Researcher: Which surface of the target does this nanobody cover? The target is a peptidase A2 domain-containing protein from Alicyclobacillaceae.

Target sequence: MRIEYSNGLLLASLTITYRGQSKIIDRMAIDTGAAHTIIVSDAVDDIGIAFKIGDPINRSFGVGGTDYAFEKTVDSLKFGEFQMTSKQLDFGQIDWDINGLIGLDILIPGRFLIDLDTMDITNKID

Starting nanobody: QVQLQESGGGLVQPGGSLRLSCAASGFTSSIIIASWVRQAPGEGREWVSSIFGRSGTTYYDDSVKGRFTIARDNVKNTLYLLMDSLKSDDTAVYYCTTFTDDQERGNAEYVWGQGTQVTVSS

The predicted pose of the binder on its target:
């Protein structure tokens, strides 16, 4: 899968499905310094992901610093060829012009290799 | 520690308007999310609206969307609920609640006000 290098960030797309509705979210920054993936809530409002009281609130760390996010469980997520079901994700705001951070909670289980020479991210094949 | 006091409730006719206020005092820098929740007699609590402290992003329950507006004044540390086009179904005690993160205690919790009564009746 191709990575776009823009303004010091490595950008890619992530697909999520929530309550049967799917969306491709572009401008997701690959961030090995983020423990948890966070999506900007405005980027997914059209598929019905919105804060409700009682949602878990998590403290998120990554590029752009620390902020608070609400948590939802999505039906599935796809990043490249990697897919997860019933994935807990954080949703909130990021001060940068990006739609979120792809963190270690996806990058490690997906066994991703980041090639900064070819600007590709791929799953490790056994 | 955060303390909350609601005001602005009262009796109003259907189609009328009210503005609720929630004054916050104490350690208000710990407030992450501010919300309105209502409870009618004999019913459970119903979430109405929330505003995120940093971003100012607002969220509304479908039953009030387009009729109610949540707003805040960070100088006065006051949360508002502008209620327009009121219906008898809006009759309830309205509570202000905040999600706070007290990093000194390591606790994140909702803090609740005492409530203000709104009655919509002809």
């Amino acid at each position: 899968m191709r990575i776009e290098y823009s303004n010091g960030l490595l950008l890619a797309s992530l697909t999520i499905t929530y309550r049967g509705q799917s969306k491709i979210i572009d401008r997701m920054a690959i961030d090995t310094g983020a423990a948890h993936t966070i999506i900007v809530s405005d980027a997914v409002d059209d598929i019905g992901i919105a804060f409700k009281i009682g949602d878990p609130i998590n403290r998120s760390f990554g590029v752009g610093g620390t902020d608070y996010a609400f948590e939802k469980t999505v039906d599935s997520l796809k990043f490249g060829e990697f897919q997860m079901t019933s994935k807990q994700l954080d949703f909130g705001q990021i001060d940068w012009d990006i739609n979120g951070l792809i963190g270690l909670d996806i990058l490690i289980p997906g066994r991703f290799l980041i090639d900064l020479d070819t600007m590709d991210i791929t799953n490790k094949i056994d | 520690q955060v303390q909350l006091q609601e005001s602005g409730g009262g009796l109003v006719q259907p189609g009328g308007s009210l503005r609720l206020s929630c004054a916050a005092s104490g350690f208000t820098s710990s407030i992450i999310i501010a919300s309105w929740v209502r409870q009618a007699p004999g019913e459970g609590r119903e979430w109405v609206s929330s505003i995120f402290g940093r971003s100012g992003t607002t969220y509304y329950d479908d039953s009030v969307k387009g009729r109610f507006t949540i707003a805040r004044d960070n100088v006065k540390n006051t949360l508002y609920l502008l209620m327009d086009s009121l219906k008898s179904d809006d009759t309830a005690v309205y509570y202000c609640t905040t999600f706070t993160d007290d990093q000194e205690r390591g606790n994140a919790e909702y803090v609740w006000g005492q409530g203000t009564q709104v009655t919509v009746s002809s």

Modeller: It covers a patch of strands and loops where the target's Phe51, Ile53, Ile57, Tyr68 and Phe70 offer hydrophobic surface, with polar and charged residues nearby. All structures and outcomes here are computed predictions about the interface, not measurements. Numbering is sequential along each chain and follows no antibody scheme.

Researcher: The binder's Thr58, in CDR2, has no stable contact with the target. Can you tell me whether T58I damages the interface?

Modeller: No, it is predicted to benefit binding. Ile58 makes no stable contact either, but the binder's Phe52 gains packing against target Tyr68, so the effect may be indirect. This design becomes the template, the best so far, on which edits are made and judged.

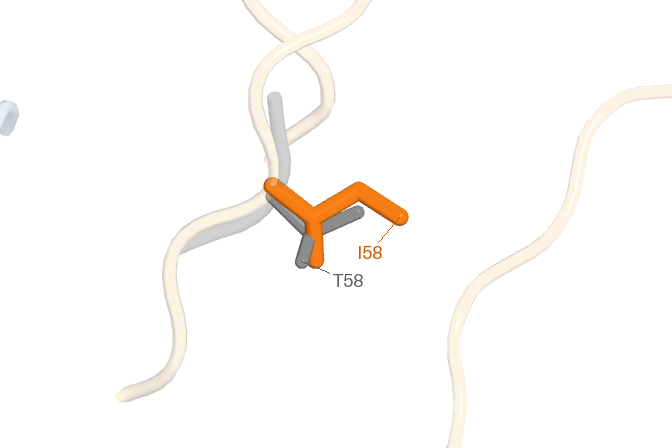
T58I is shown with the old side chain gray and the new one orange; target residues, blue in close-ups, are too distant to appear here. These views use one predicted model apiece and draw its polar contacts as dashes; only those that persist from model to model count as bonds in the text.

Researcher: In CDR3, Asp101 forms a salt bridge with target Arg59, and both hydrogen-bonds to and packs against target Tyr68. What is the expected affinity change for D101W?

Modeller: A large predicted decrease. Trp101 keeps none of those contacts. A bulky, neutral indole probably cannot stand in for a small carboxylate that pairs with a positive charge and accepts a hydrogen bond.

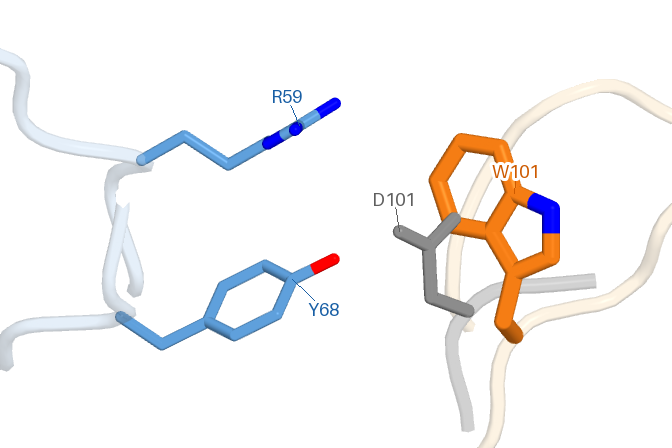
D101W is shown with the target's Arg59 and Tyr68.

Researcher: Arg54 in CDR2 hydrogen-bonds to the backbone of target Thr66 and lies against target Asp67. Would R54H strengthen the modelled grip?

Modeller: No, the predicted grip weakens. His54 only grazes those residues, and some packing is lost elsewhere, although the binder's Tyr110 gains a hydrogen bond to the backbone of target Gly54. Histidine, shorter and mostly neutral, probably lacks the reach and charge that suit this spot.

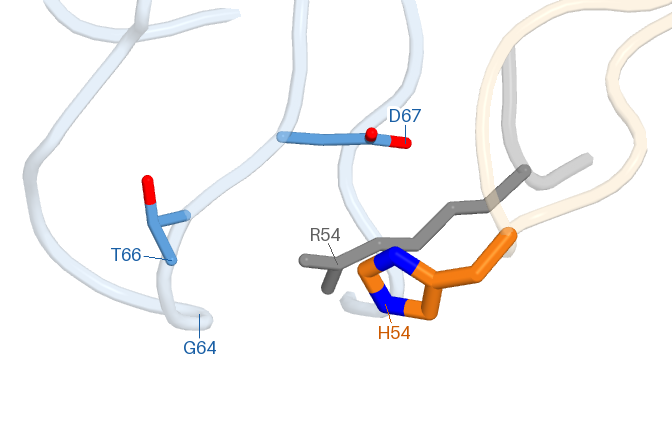
R54H is shown beside the target's Gly64, Thr66 and Asp67.

Researcher: Phe52 in CDR2 nestles among the target's Phe51, Ile57, Tyr68, Ala69 and Phe70. Does F52W harm the interface?

Modeller: No, binding is predicted to hold. Trp52 touches the same residues, suggesting that this hydrophobic site accepts a larger aromatic ring without rewarding it. The template keeps phenylalanine.

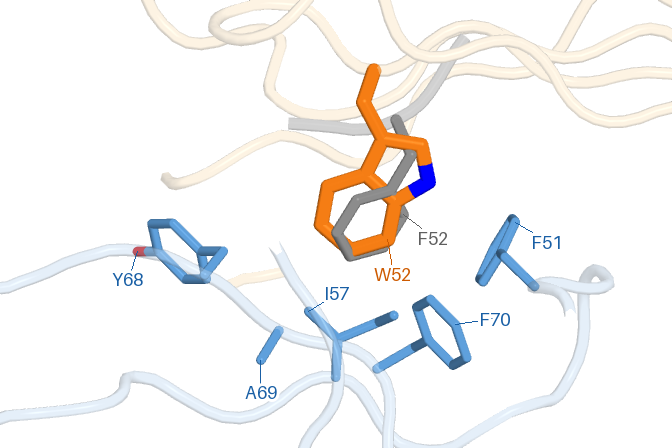
F52W is shown among the target's Phe51, Ile57, Tyr68, Ala69 and Phe70.

Researcher: What affinity change is expected when F52P puts proline against that same patch?

Modeller: A steep decrease is predicted. The binder cannot be placed reliably, so there are no new contacts to describe. Proline removes the aromatic ring and restricts the backbone, and either could be responsible.

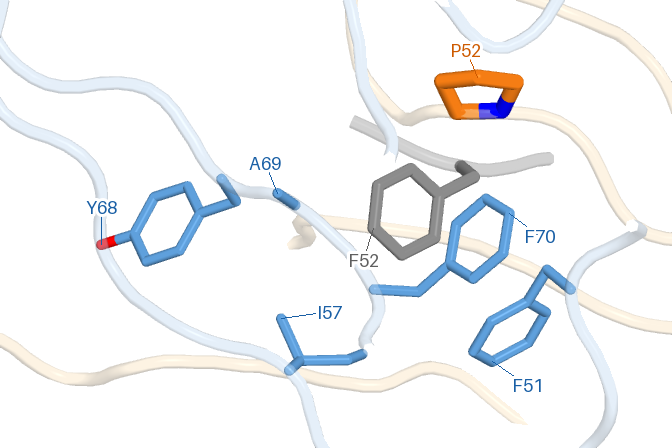
F52P is shown with the target's Phe51, Ile57, Tyr68, Ala69 and Phe70.

Researcher: Phe99 in CDR3 rests on target Ile57. Would F99M tighten the predicted hold?

Modeller: No, the computed hold is much weaker. Met99 still meets Ile57, but the binder shifts. Its Ile33, Phe52 and Ser55 lose packing with target Phe51, Ala69 and Gln93, respectively. New contacts, including a salt bridge from binder Arg105 to target Glu71, do not compensate. The rigid ring may help seat the binder in a way that a flexible chain cannot.

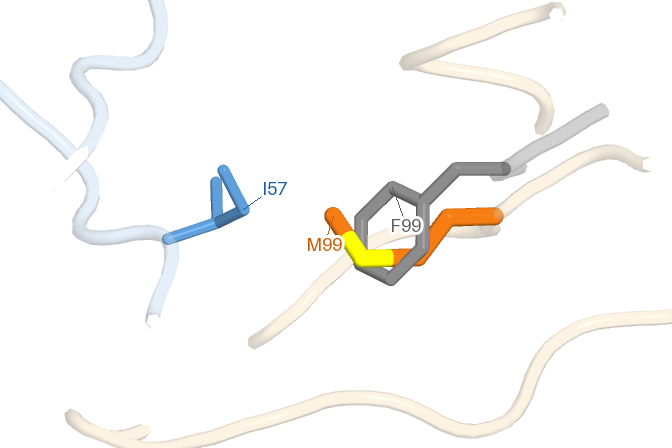
F99M is shown next to the target's Ile57.

Researcher: Back to the binder's Arg54, which touches target Thr66 and Asp67. Does R54G damage the interface?

Modeller: Yes, binding is predicted to suffer. Glycine makes no lasting contact, and the binder also loses packing against target Ala50, Ala69 and Gln93. As with histidine, the likely cost is losing a long, positive side chain beside an acidic part of the target.

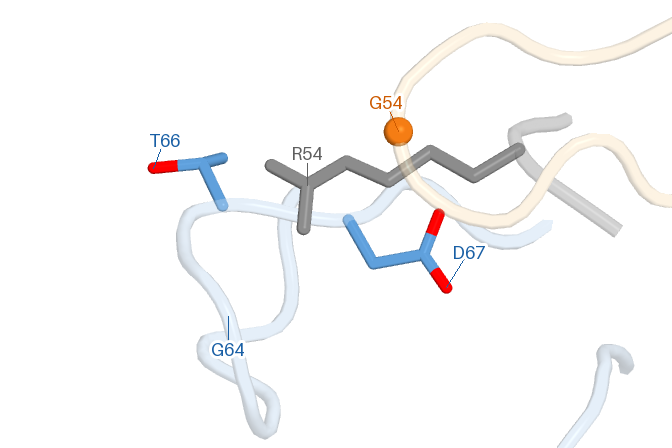
R54G is shown near the target's Gly64, Thr66 and Asp67.

Researcher: F52V swaps the binder's ring in the patch around target Phe51 and Phe70 for a small branched group. What is the expected change in affinity?

Modeller: A large predicted drop. Val52 reaches only target Phe51. Hydrophobicity alone seems insufficient: with tryptophan tolerated and both valine and proline costly, the site appears to need a broad aromatic face.

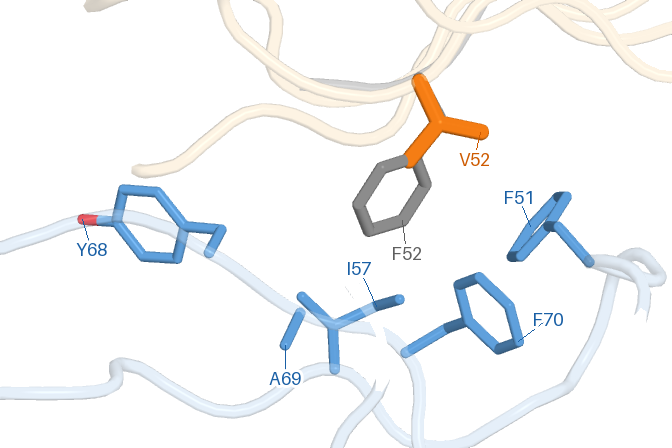
F52V is shown among the target's Phe51, Ile57, Tyr68, Ala69 and Phe70.

Researcher: Would F99L, replacing the binder's ring on target Ile57 with leucine, strengthen the modelled grip?

Modeller: No, it weakens the predicted grip, though less than methionine does. Leu99 still lies against Ile57, but the binder's Asp101 stops packing with target Tyr68. Both substitutes keep the local contact and lose others, so the shape of Phe99 probably supports the surrounding interface.

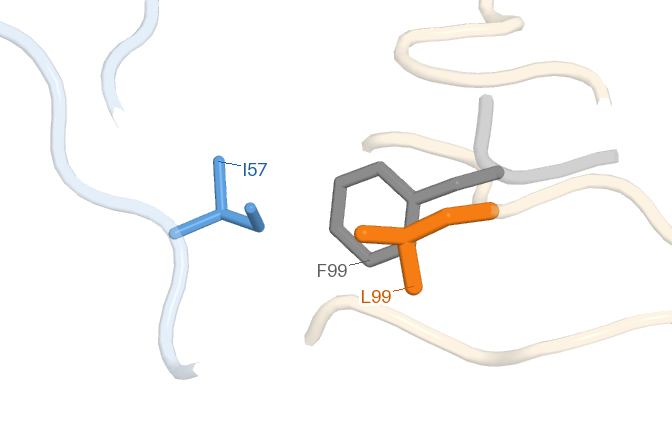
F99L is shown with the target's Ile57.

Researcher: Thr57 in CDR2 only brushes target Ser41 and Gln93. Can you tell me whether T57K hurts the interface?

Modeller: No, binding is expected to improve. Lys57 packs against target Asp42 and forms salt bridges with it and target Asp45. The binder's Arg54 also gains a salt bridge to target Asp95, while its Phe52 loses touch with target Tyr68 and Ala69. Lysine probably helps by reaching an acidic pair that threonine leaves unused. The template now carries T58I+T57K.

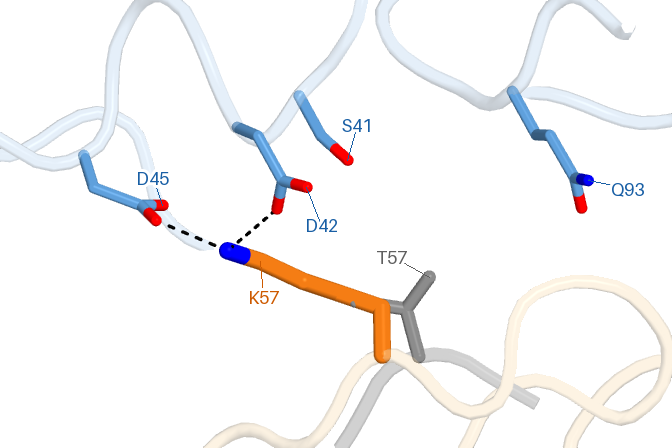
T57K is shown with the target's Ser41, Asp42, Asp45 and Gln93.

Researcher: With that lysine bridging target Asp42 and Asp45, what is the expected affinity change for K57R?

Modeller: A predicted decrease. Arg57 keeps both salt bridges but loses the packing against Asp42, and the binder's Phe99 loses a contact with target Tyr68. Charge seems to be only part of the requirement, and lysine's slimmer tip may fit better than a broad guanidinium group.

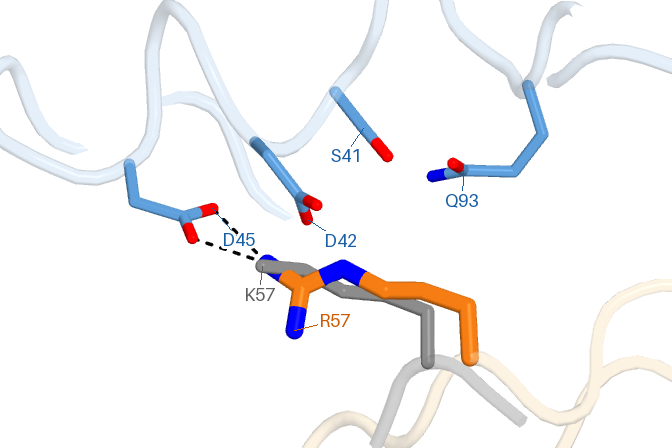
K57R is shown beside the target's Ser41, Asp42, Asp45 and Gln93.

Researcher: In this template, Gln103 of CDR3 has no persistent target contact. Would Q103E firm up the predicted grip?

Modeller: No, computed binding stays roughly where it was. Glu103 finds no regular partner either, so the added charge probably has little to act on. Glutamine stays.

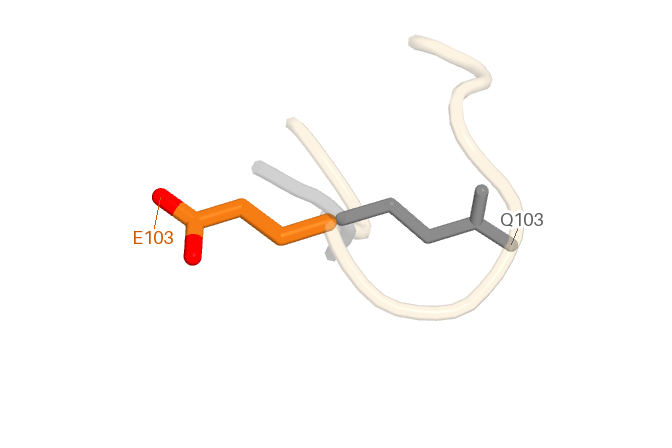
Q103E is shown with no target residue near enough to draw.

Researcher: Tyr110 in CDR3 leans on target Ile53. Does Y110E damage the interface?

Modeller: Yes, predicted binding suffers badly. Glu110 has no stable contact with the target. The aromatic ring probably covers the hydrophobic isoleucine, a job for which a charged carboxylate is poorly suited.

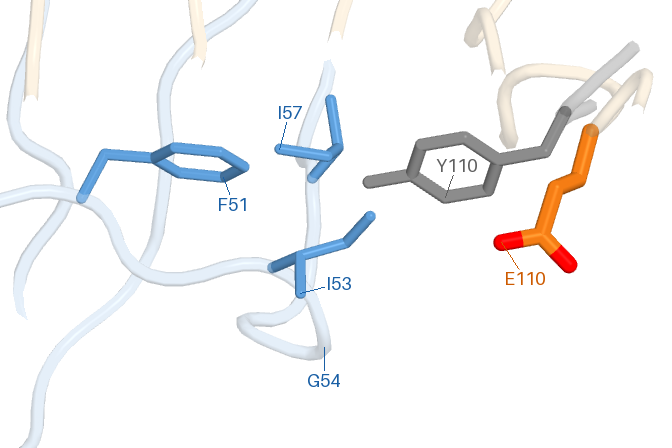
Y110E is shown with the target's Phe51, Ile53, Gly54 and Ile57.

Researcher: Gly53 in CDR2 makes no consistent contact with the target. What affinity change is expected for G53V?

Modeller: A predicted increase, so G53V joins the template. Val53 does not engage the target steadily either. The binder's Gln103 gains a hydrogen bond to target Tyr68, while its Trp47, Lys57 and Phe99 lose packing with target Phe51, Asp42 and Tyr68, respectively. These contacts do not clearly explain the gain; one possibility is that valine stiffens the loop.

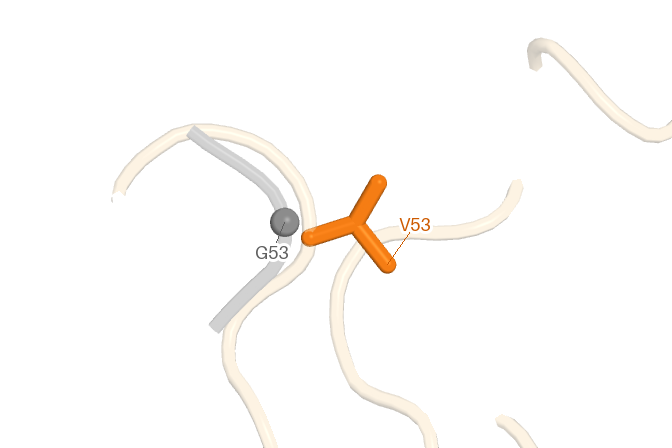
G53V is shown with no target residue within drawing range.

Researcher: Now that the binder's Gln103 hydrogen-bonds to target Tyr68, would Q103D strengthen the modelled hold?

Modeller: No, predicted binding is about the same. Asp103 only skims target Arg59 and Tyr68. The binder's Asp101 gains a salt bridge to that arginine and its Phe52 gains packing with target Phe70, but its Arg54 loses the bridge to target Asp95. The changes may cancel, and the template is unchanged.

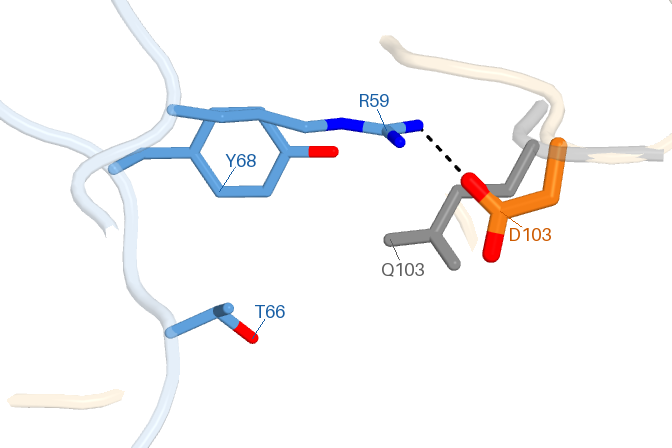
Q103D is shown near the target's Arg59, Thr66 and Tyr68.

Researcher: Asn107 in CDR3 has no settled partner on the target. Does N107I harm the interface?

Modeller: No, binding is expected to hold. Ile107 has no partner either, so its hydrophobic surface probably goes unused. The edit is not carried forward.

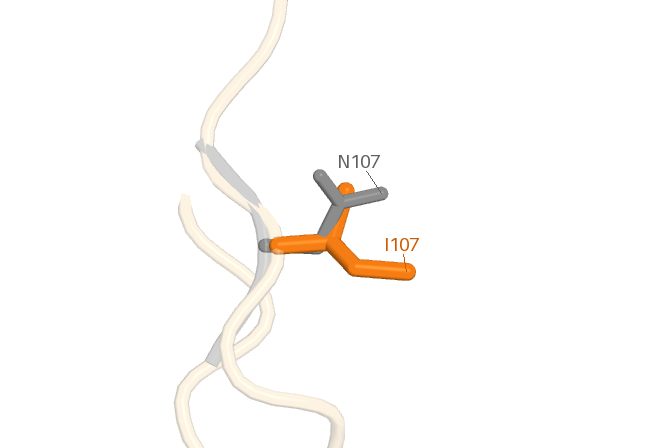
N107I is shown with no target residue close enough to include.

Researcher: Ile32 in CDR1 sits against target Tyr68. What is the expected affinity change for I32V?

Modeller: None to speak of in the prediction. Val32 still meets Tyr68, and the binder's Arg54 and Gln103 gain packing with target Asp67 and Arg59, respectively. Isoleucine's extra carbon appears dispensable, but the template keeps it.

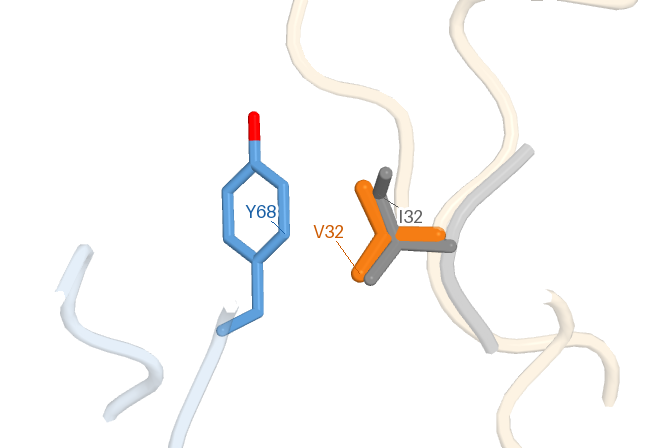
I32V is shown against the target's Tyr68.

Researcher: Which design ranks best overall?

Modeller: The one carrying T58I+T57K+G53V, all in CDR2. It is predicted to bind far better than the starting nanobody, and its interface is modelled with confidence.

Its sequence: QVQLQESGGGLVQPGGSLRLSCAASGFTSSIIIASWVRQAPGEGREWVSSIFVRSGKIYYDDSVKGRFTIARDNVKNTLYLLMDSLKSDDTAVYYCTTFTDDQERGNAEYVWGQGTQVTVSS

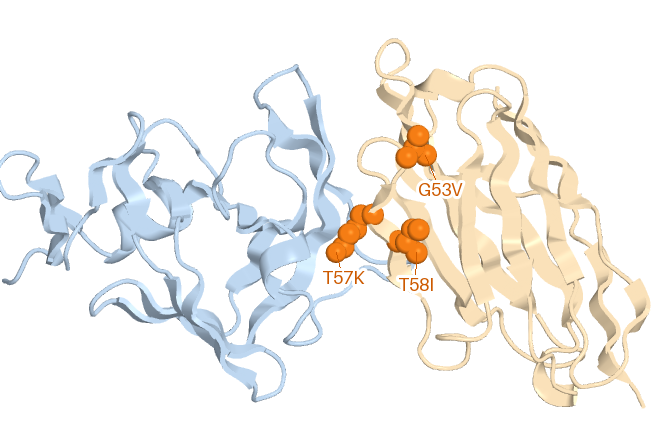
The whole final complex is shown with the target pale blue, the binder pale orange and the side chains that differ from the start as orange spheres.

Researcher: So what does this target want from a binder?

Modeller: The predictions favor aromatic rings over its hydrophobic patch: phenylalanine or tryptophan at binder position 52 against target Phe51, binder Phe99 on target Ile57, and binder Tyr110 on target Ile53. The binder's Ile33, Trp47 and Tyr59 add packing there, though no edit tests them.

Around that patch, they favor complementary charges of the appropriate shape: binder Lys57 for target Asp42 and Asp45, binder Arg54 near target Asp67 and Asp95, and binder Asp101 beside target Tyr68 and Arg59. The binder's Val53 and Ile58 seem to help indirectly, while its positions 32, 103 and 107 tolerate the edits tried.

On the binder, the predictions argue against valine or proline at 52, methionine or leucine at 99, glutamate at 110, tryptophan at 101, histidine or glycine at 54, and even arginine in place of lysine at 57.